How does a pair of helices hold a surface that is mostly hydrocarbon, yet edged with charges and exposed backbone? That is the problem posed by this site on DNA polymerase III subunit gamma/tau from Flavobacteriales, approached here with a 74-residue minibinder. All structures and outcomes below are computed by a model, and none is measured in a laboratory.

The target: MPSNHFTETDLRTEWQKFLTELKKRDIIIYSAISSFILQKKDENTIEITYPSDSAKSEFEKVRADFFNHFMHKVSHFNIAVEYKNDVTLKKEIMTKRKIFDKFAEINPVLKELDEIFKFDLS

The starting binder: NEEEEEEEENELIMEIARYFADRLIRQARRSMRRILRRNNAFGGPLERILRALLRLLKRVLEEILEKIEEELSQ

Predicted structure:
């Protein structure tokens, strides 16, 4: 498996392209992760700076999509990911569960409808 | 400036809220079809009940979105 060189610019370019497409597909996940900073730490390591465990959990839903694309694009298949928390990056993020709970505070009938329809809030 | 940033934040909040409401409606339609298939109940009274509940869901979500938008404009 190749481990070709990639640049910081390669990484940032592909991350921004990914975010642009993600916004069209799932604006909630996009909103949770758009503040993340991806940096090349060394030739085999990308460091991801994130604001909260909730945001990190949202990213993990799409992590494979991004890294599968990136690794093929740059022909480097031995990239390790390291996480760094930085709470100053962003305001509180809104997960699907949190949005639902706020909706249900406004109108509690929504909780009864959830019991019937079994919404997927993951 | 702060006023422009607040307006942009409010627009994003509404975009997310509308997206989420639409997501719930789509999920409810899929769930309704699943329930009707499992019970072999298409065309019957269960379908009529579920479609009424789907209409209620749409009304509830519209009211929620209106209230959020009103709160953001104050």
């Amino acid at each position: 498996m190749p481990s070709n060189h990639f640049t910081e610019t390669d990484l940032r370019t592909e991350w921004q392209k990914f975010l642009t497409e993600l916004k069209k597909r799932d604006i909630i996940i996009y909103s949770a992760i758009s503040s993340f900073i991806l940096q090349k730490k060394d030739e085999n390591t990308i460091e991801i700076t994130y604001p909260s465990d909730s945001a990190k959990s949202e990213f993990e839903k799409v992590r494979a999509d991004f890294f599968n694309h990136f690794m093929h694009k740059v022909s480097h298949f031995n990239i390790a990911v390291e996480y760094k928390n930085d709470v100053t990056l962003k305001k509180e993020i809104m997960t699907k569960r949190k949005i639902f709970d706020k909706f249900a505070e406004i109108n509690p009938v929504l909780k009864e409808l959830d019991e019937i329809f079994k919404f997927d809030l993951s | 400036n702060e006023e422009e940033e607040e307006e942009e934040e409010n627009e994003l909040i509404m975009e997310i809220a509308r997206y989420f409401a639409d997501r719930l409606i789509r999920q409810a339609r899929r769930s309704m079809r699943r329930i009707l298939r499992r019970n072999n109940a298409f065309g019957g009274p269960l379908e009529r009940i579920l479609r009424a509940l789907l209409r209620l869901l749409k009304r509830v979500l519209e009211e929620i979105l209106e209230k959020i938008e009103e709160e953001l404009s104050q």

Each trial mutates the incumbent, the best binder so far.

## Trial 1: R23Y

Binder R23 lies against target K96, positive beside positive. What does R23Y do?

It is predicted to improve binding and becomes the incumbent. Tyrosine still packs on K96 and adds a hydrogen bond to the backbone of target D120. That bond and the relief of repulsion probably both help.

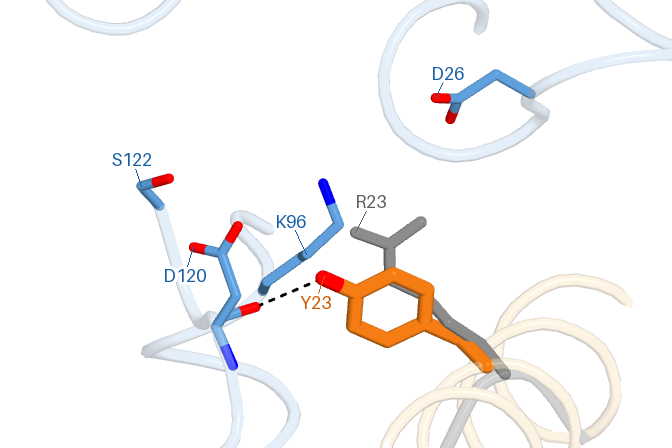
R23Y near target K96 and D120, with the old side chain gray, the new one orange and target residues blue. In every panel, a dashed line is a polar contact in that particular model; a bond that most other predictions lack is treated as absent in the text.

## Trial 2: F20K, L56Y, E63S

Binder F20 sits among target I28, K96, I99, F100, F103 and L121; L56 touches target L113, and E63 hydrogen-bonds to target N107. How do F20K, L56Y and E63S fare together?

The design is expected to be a far weaker binder. The model cannot place it reliably, leaving no contacts to read. Lysine in a greasy pocket is a plausible cause, though not an isolated one.

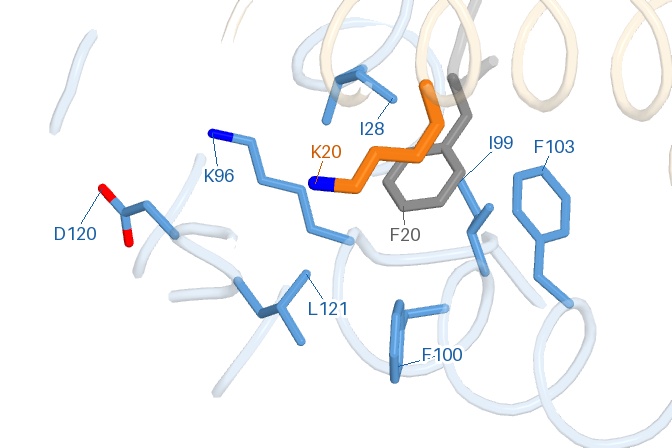
F20K with target I28, K96, I99, F100, F103 and L121.

## Trial 3: Y23D, K67M, I68F

Binder Y23 meets target K96 and D120, K67 rests on target I106, and I68 on both I106 and F103. What follows from Y23D, K67M and I68F?

The set is computed to be unfavorable. D23 forms a salt bridge with K96 but gives up the backbone bond, M67 stays on I106, and F68 loses F103. The charge pair apparently cannot offset the rest.

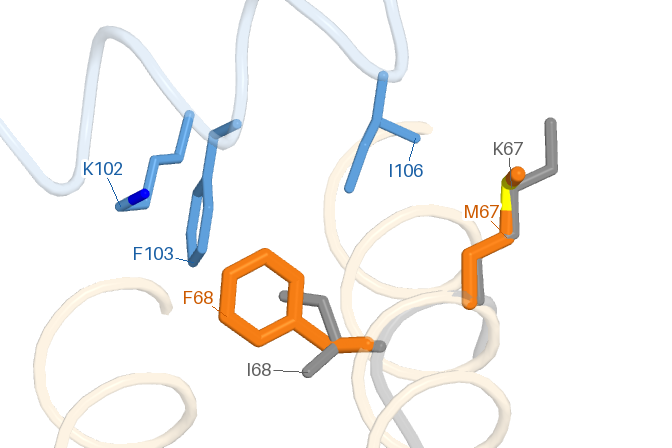
I68F and K67M beside target K102, F103 and I106.

## Trial 4: L53K

Binder L53 packs against target L113, I116 and F117. What happens with L53K?

Predicted binding is about the same, and the incumbent stays. Lysine keeps those neighbors, perhaps by laying its hydrocarbon stem across them with its charge toward water.

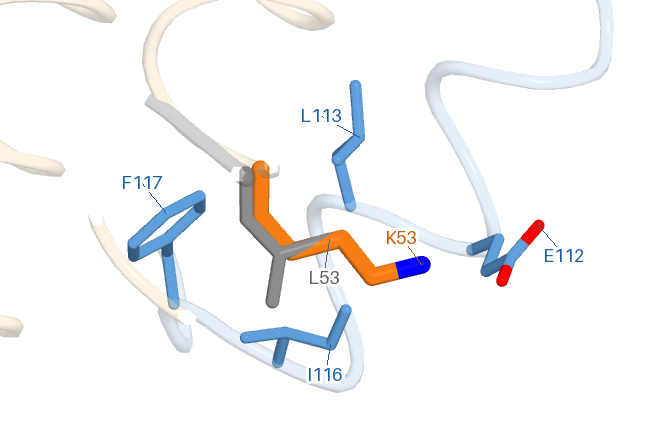
L53K with target E112, L113, I116 and F117.

## Trial 5: L12P

Binder L12, in the first helix, leans on target I27. Where does L12P lead?

It gives a poorer predicted binder. Proline makes no lasting target contact and, lacking a backbone NH, may also disturb the helix.

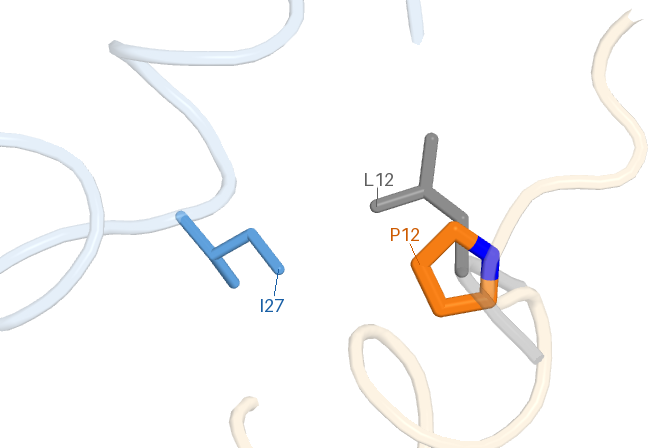
L12P beside target I27.

## Trial 6: F20Y

Binder F20 occupies the pocket running from target I28 to L121. What does the added hydroxyl of F20Y bring?

It is predicted to diminish binding. Tyrosine hydrogen-bonds to the backbone of target K96 but loses I28 and L121. Accommodating the hydroxyl probably costs more packing than the bond repays.

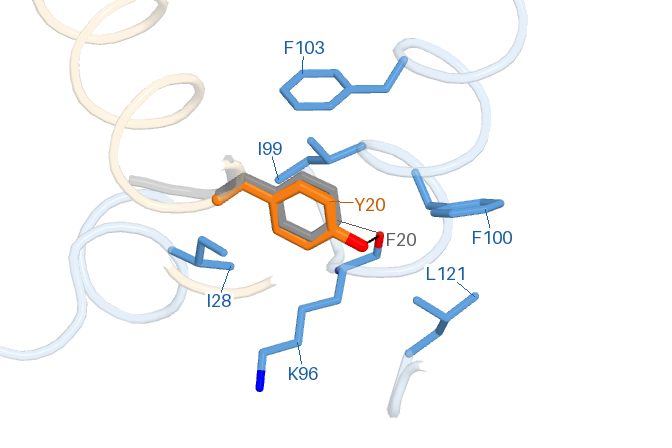
F20Y among target I28, K96, I99, F100, F103 and L121.

## Trial 7: E15D, A17L, F20L

Binder E15 touches target I27, A17 touches target F103, and F20 fills its pocket. How about E15D, A17L and F20L?

Together they are predicted to impair binding. L17 adds target I99, but D15 only grazes I27 and L20 loses I28 and L121. The shortened side chains may be responsible, though their shares cannot be separated.

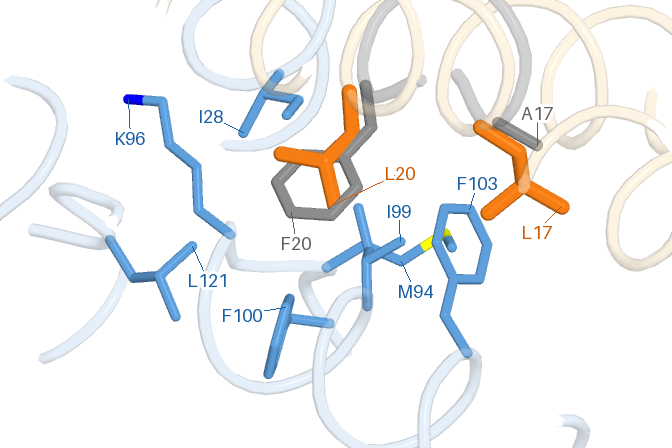
F20L and A17L with target I28, I99, F100, F103 and L121.

## Trial 8: E15R

Binder E15 rests on target I27. What if E15R reverses its charge?

The result is expected to be a weaker binder. Arginine leaves I27 and comes close to target K23, so lost packing and repulsion are likely causes.

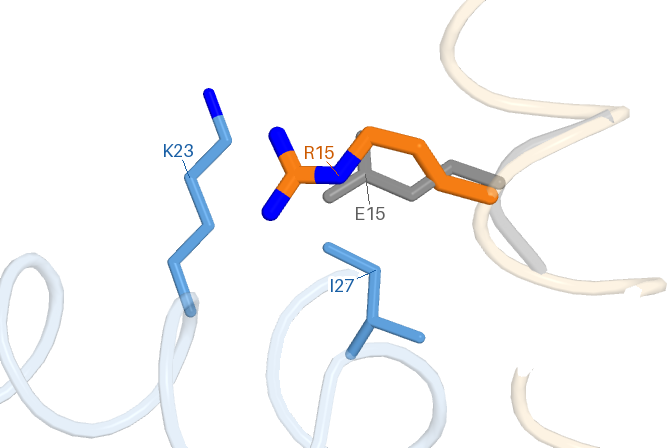
E15R near target K23 and I27.

## Trial 9: Y19H

Binder Y19 covers target D26, I27 and I28. How does the ring of Y19H compare?

The mutation is computed to be unfavorable. Histidine keeps both isoleucines but loses D26, suggesting that tyrosine's reach matters.

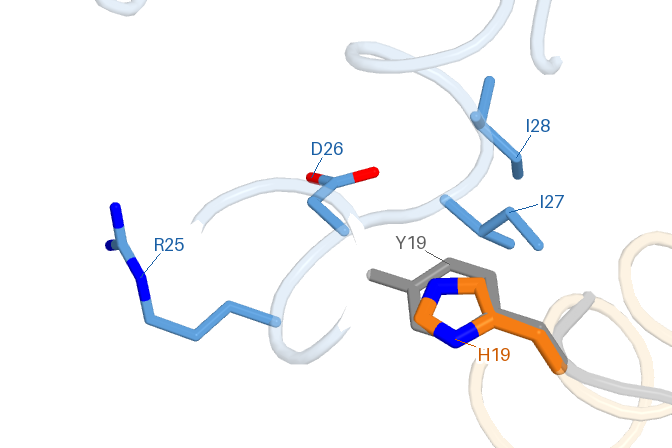
Y19H with target R25, D26, I27 and I28.

## Trial 10: S31V

Binder S31 packs on target F117 and hydrogen-bonds to its backbone. What comes of S31V?

Predicted binding is essentially unchanged, so the incumbent remains. Valine keeps the packing without the bond, which therefore seems dispensable.

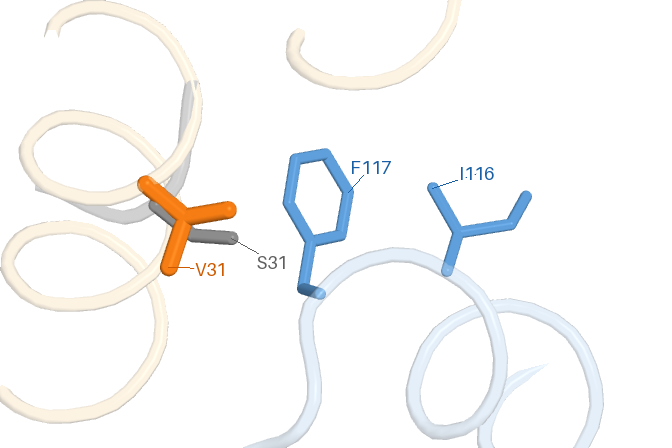
Binder S31V beside target I116 and F117.

## Trial 11: I16Q

Binder I16 lies on target I27. What is the effect of a polar replacement, I16Q?

It is a poorer predicted binder. Glutamine retains I27 and even hydrogen-bonds to target S31, so the contacts alone do not explain this. Stripping water from the amide may be the cost.

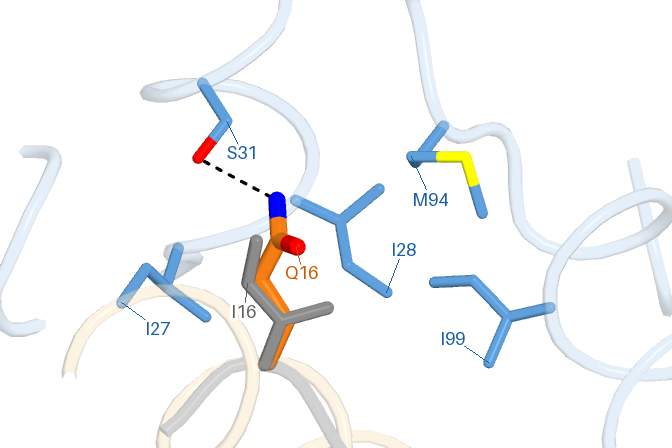
I16Q with target I27, I28, S31 and M94.

## Trial 12: L12F, A17H, S31R

Binder L12 touches target I27, A17 touches target F103, and binder S31 packs on and bonds to target F117. What do L12F, A17H and S31R do?

They are predicted to boost binding, and all enter the new incumbent. F12 spreads across target K23, I27, Y30 and S31. H17 adds target M94, which binder I16 now reaches too, and R31 keeps F117 without the bond. Wider coverage is the likely benefit, but no single mutation can be credited.

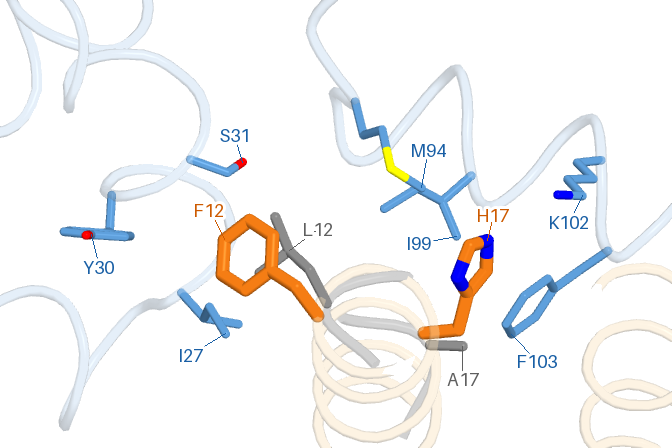
L12F and A17H with target I27, Y30, S31, M94 and F103.

## Trial 13: Y19R, A21I, Q27L

Binder Y19 covers target D26 to I28 and here bonds to the R25 backbone. A21 just brushes target F103, while Q27 packs on target F119 and bonds to the D120 backbone. How do Y19R, A21I and Q27L fare?

The combination is expected to be a weaker binder. I21 settles on F103, but R19 keeps only I27 and L27 only F119. Losing the backbone bonds and tyrosine's coverage probably outweighs the gain.

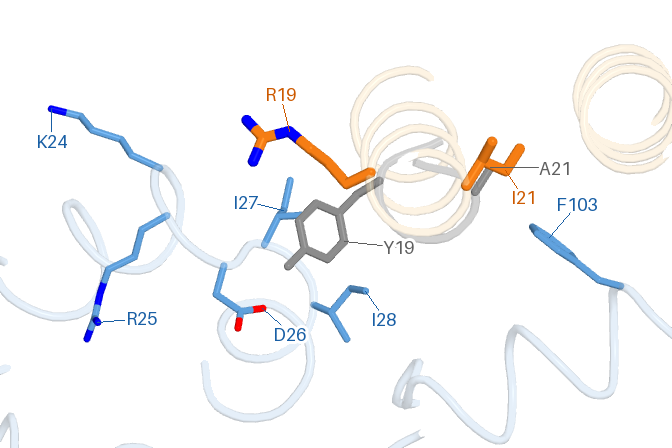
Y19R and A21I with target R25, D26, I27, I28 and F103.

## Trial 14: E9D, L24K, Q27M

Binder E9 has no regular partner, L24 packs on target L110 and F119, and Q27 meets target F119 and D120. What results from E9D, L24K and Q27M?

They are computed to be strongly unfavorable. K24 trades its packing for a salt bridge with target D114, while neither D9 nor M27 holds the target. Binder Y23 also loses its backbone bond, and F20 loses target L121. The hold on this target loop seems to loosen broadly.

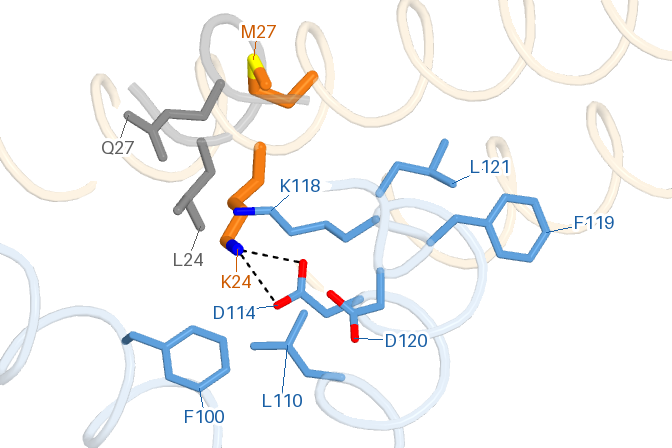
L24K and Q27M with target L110, D114, F119 and D120.

## Trial 15: I16R, F20M, L57Y

Binder I16 touches target I27 and M94, F20 fills its pocket, and L57 lies on target L113 and F119. What about I16R, F20M and L57Y?

This is a much poorer predicted binder. R16 bonds to target S31 but loses M94, M20 loses target L121, and Y57 adds target L110 as binder L24 leaves it. Disrupted nonpolar packing is a reasonable explanation, with the blame undivided.

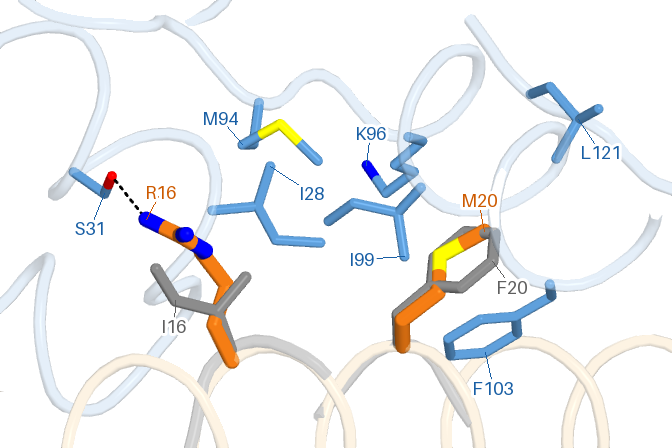
F20M and I16R with target I28, S31, M94, F103 and L121.

## Trial 16: F20I, L54E, L56D

Binder F20 sits in its pocket, L54 skims target F117, and L56 packs on target L113. Where do F20I, L54E and L56D take the design?

They are predicted to impair binding greatly. I20 loses target F100 and L121, D56 hardly reaches L113, and E54 stays marginal. An underfilled pocket and new acids beside hydrocarbon may both contribute.

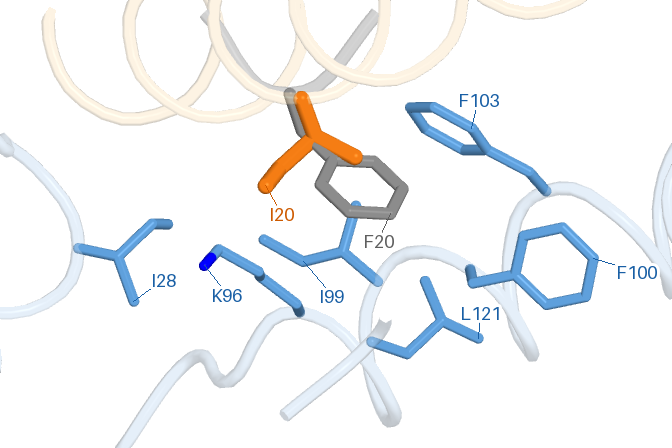
F20I among target I28, K96, I99, F100, F103 and L121.

## What the target wants

The best design comes from trial 12 and carries R23Y, L12F, A17H and S31R. It has a confidently modelled interface and is expected to be a far stronger binder than the start.

Its sequence: NEEEEEEEENEFIMEIHRYFADYLIRQARRRMRRILRRNNAFGGPLERILRALLRLLKRVLEEILEKIEEELSQ

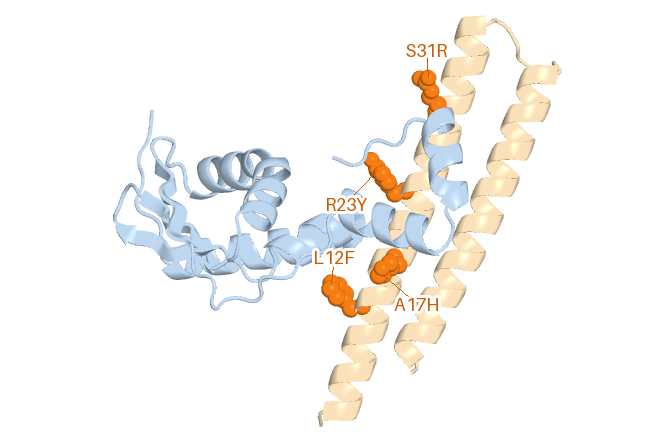
The final complex, with the target pale blue, the binder pale orange and the side chains that differ from the start as orange spheres.

The predictions favor phenylalanine at binder position 20, spanning the pocket from target I28 to L121. Every design replacing it fares worse, although only tyrosine is tried alone. They also favor tyrosines at 19 and 23, combining packing with backbone hydrogen bonds, along with isoleucine at 16 and glutamate at 15. F12, H17 and R31 are favored as a group.

Binder L24, L56 and L57 cover the hydrophobic patch of target L110, L113 and F119, Q27 bonds to the target D120 backbone, and I68 covers target F103 and I106. The evidence for keeping these comes only from combined mutations. Positions 31 and 53 appear more tolerant.

The predictions disfavor proline at 12, positive charge near target K23 or K96, and giving up nonpolar packing for a new hydrogen bond or salt bridge.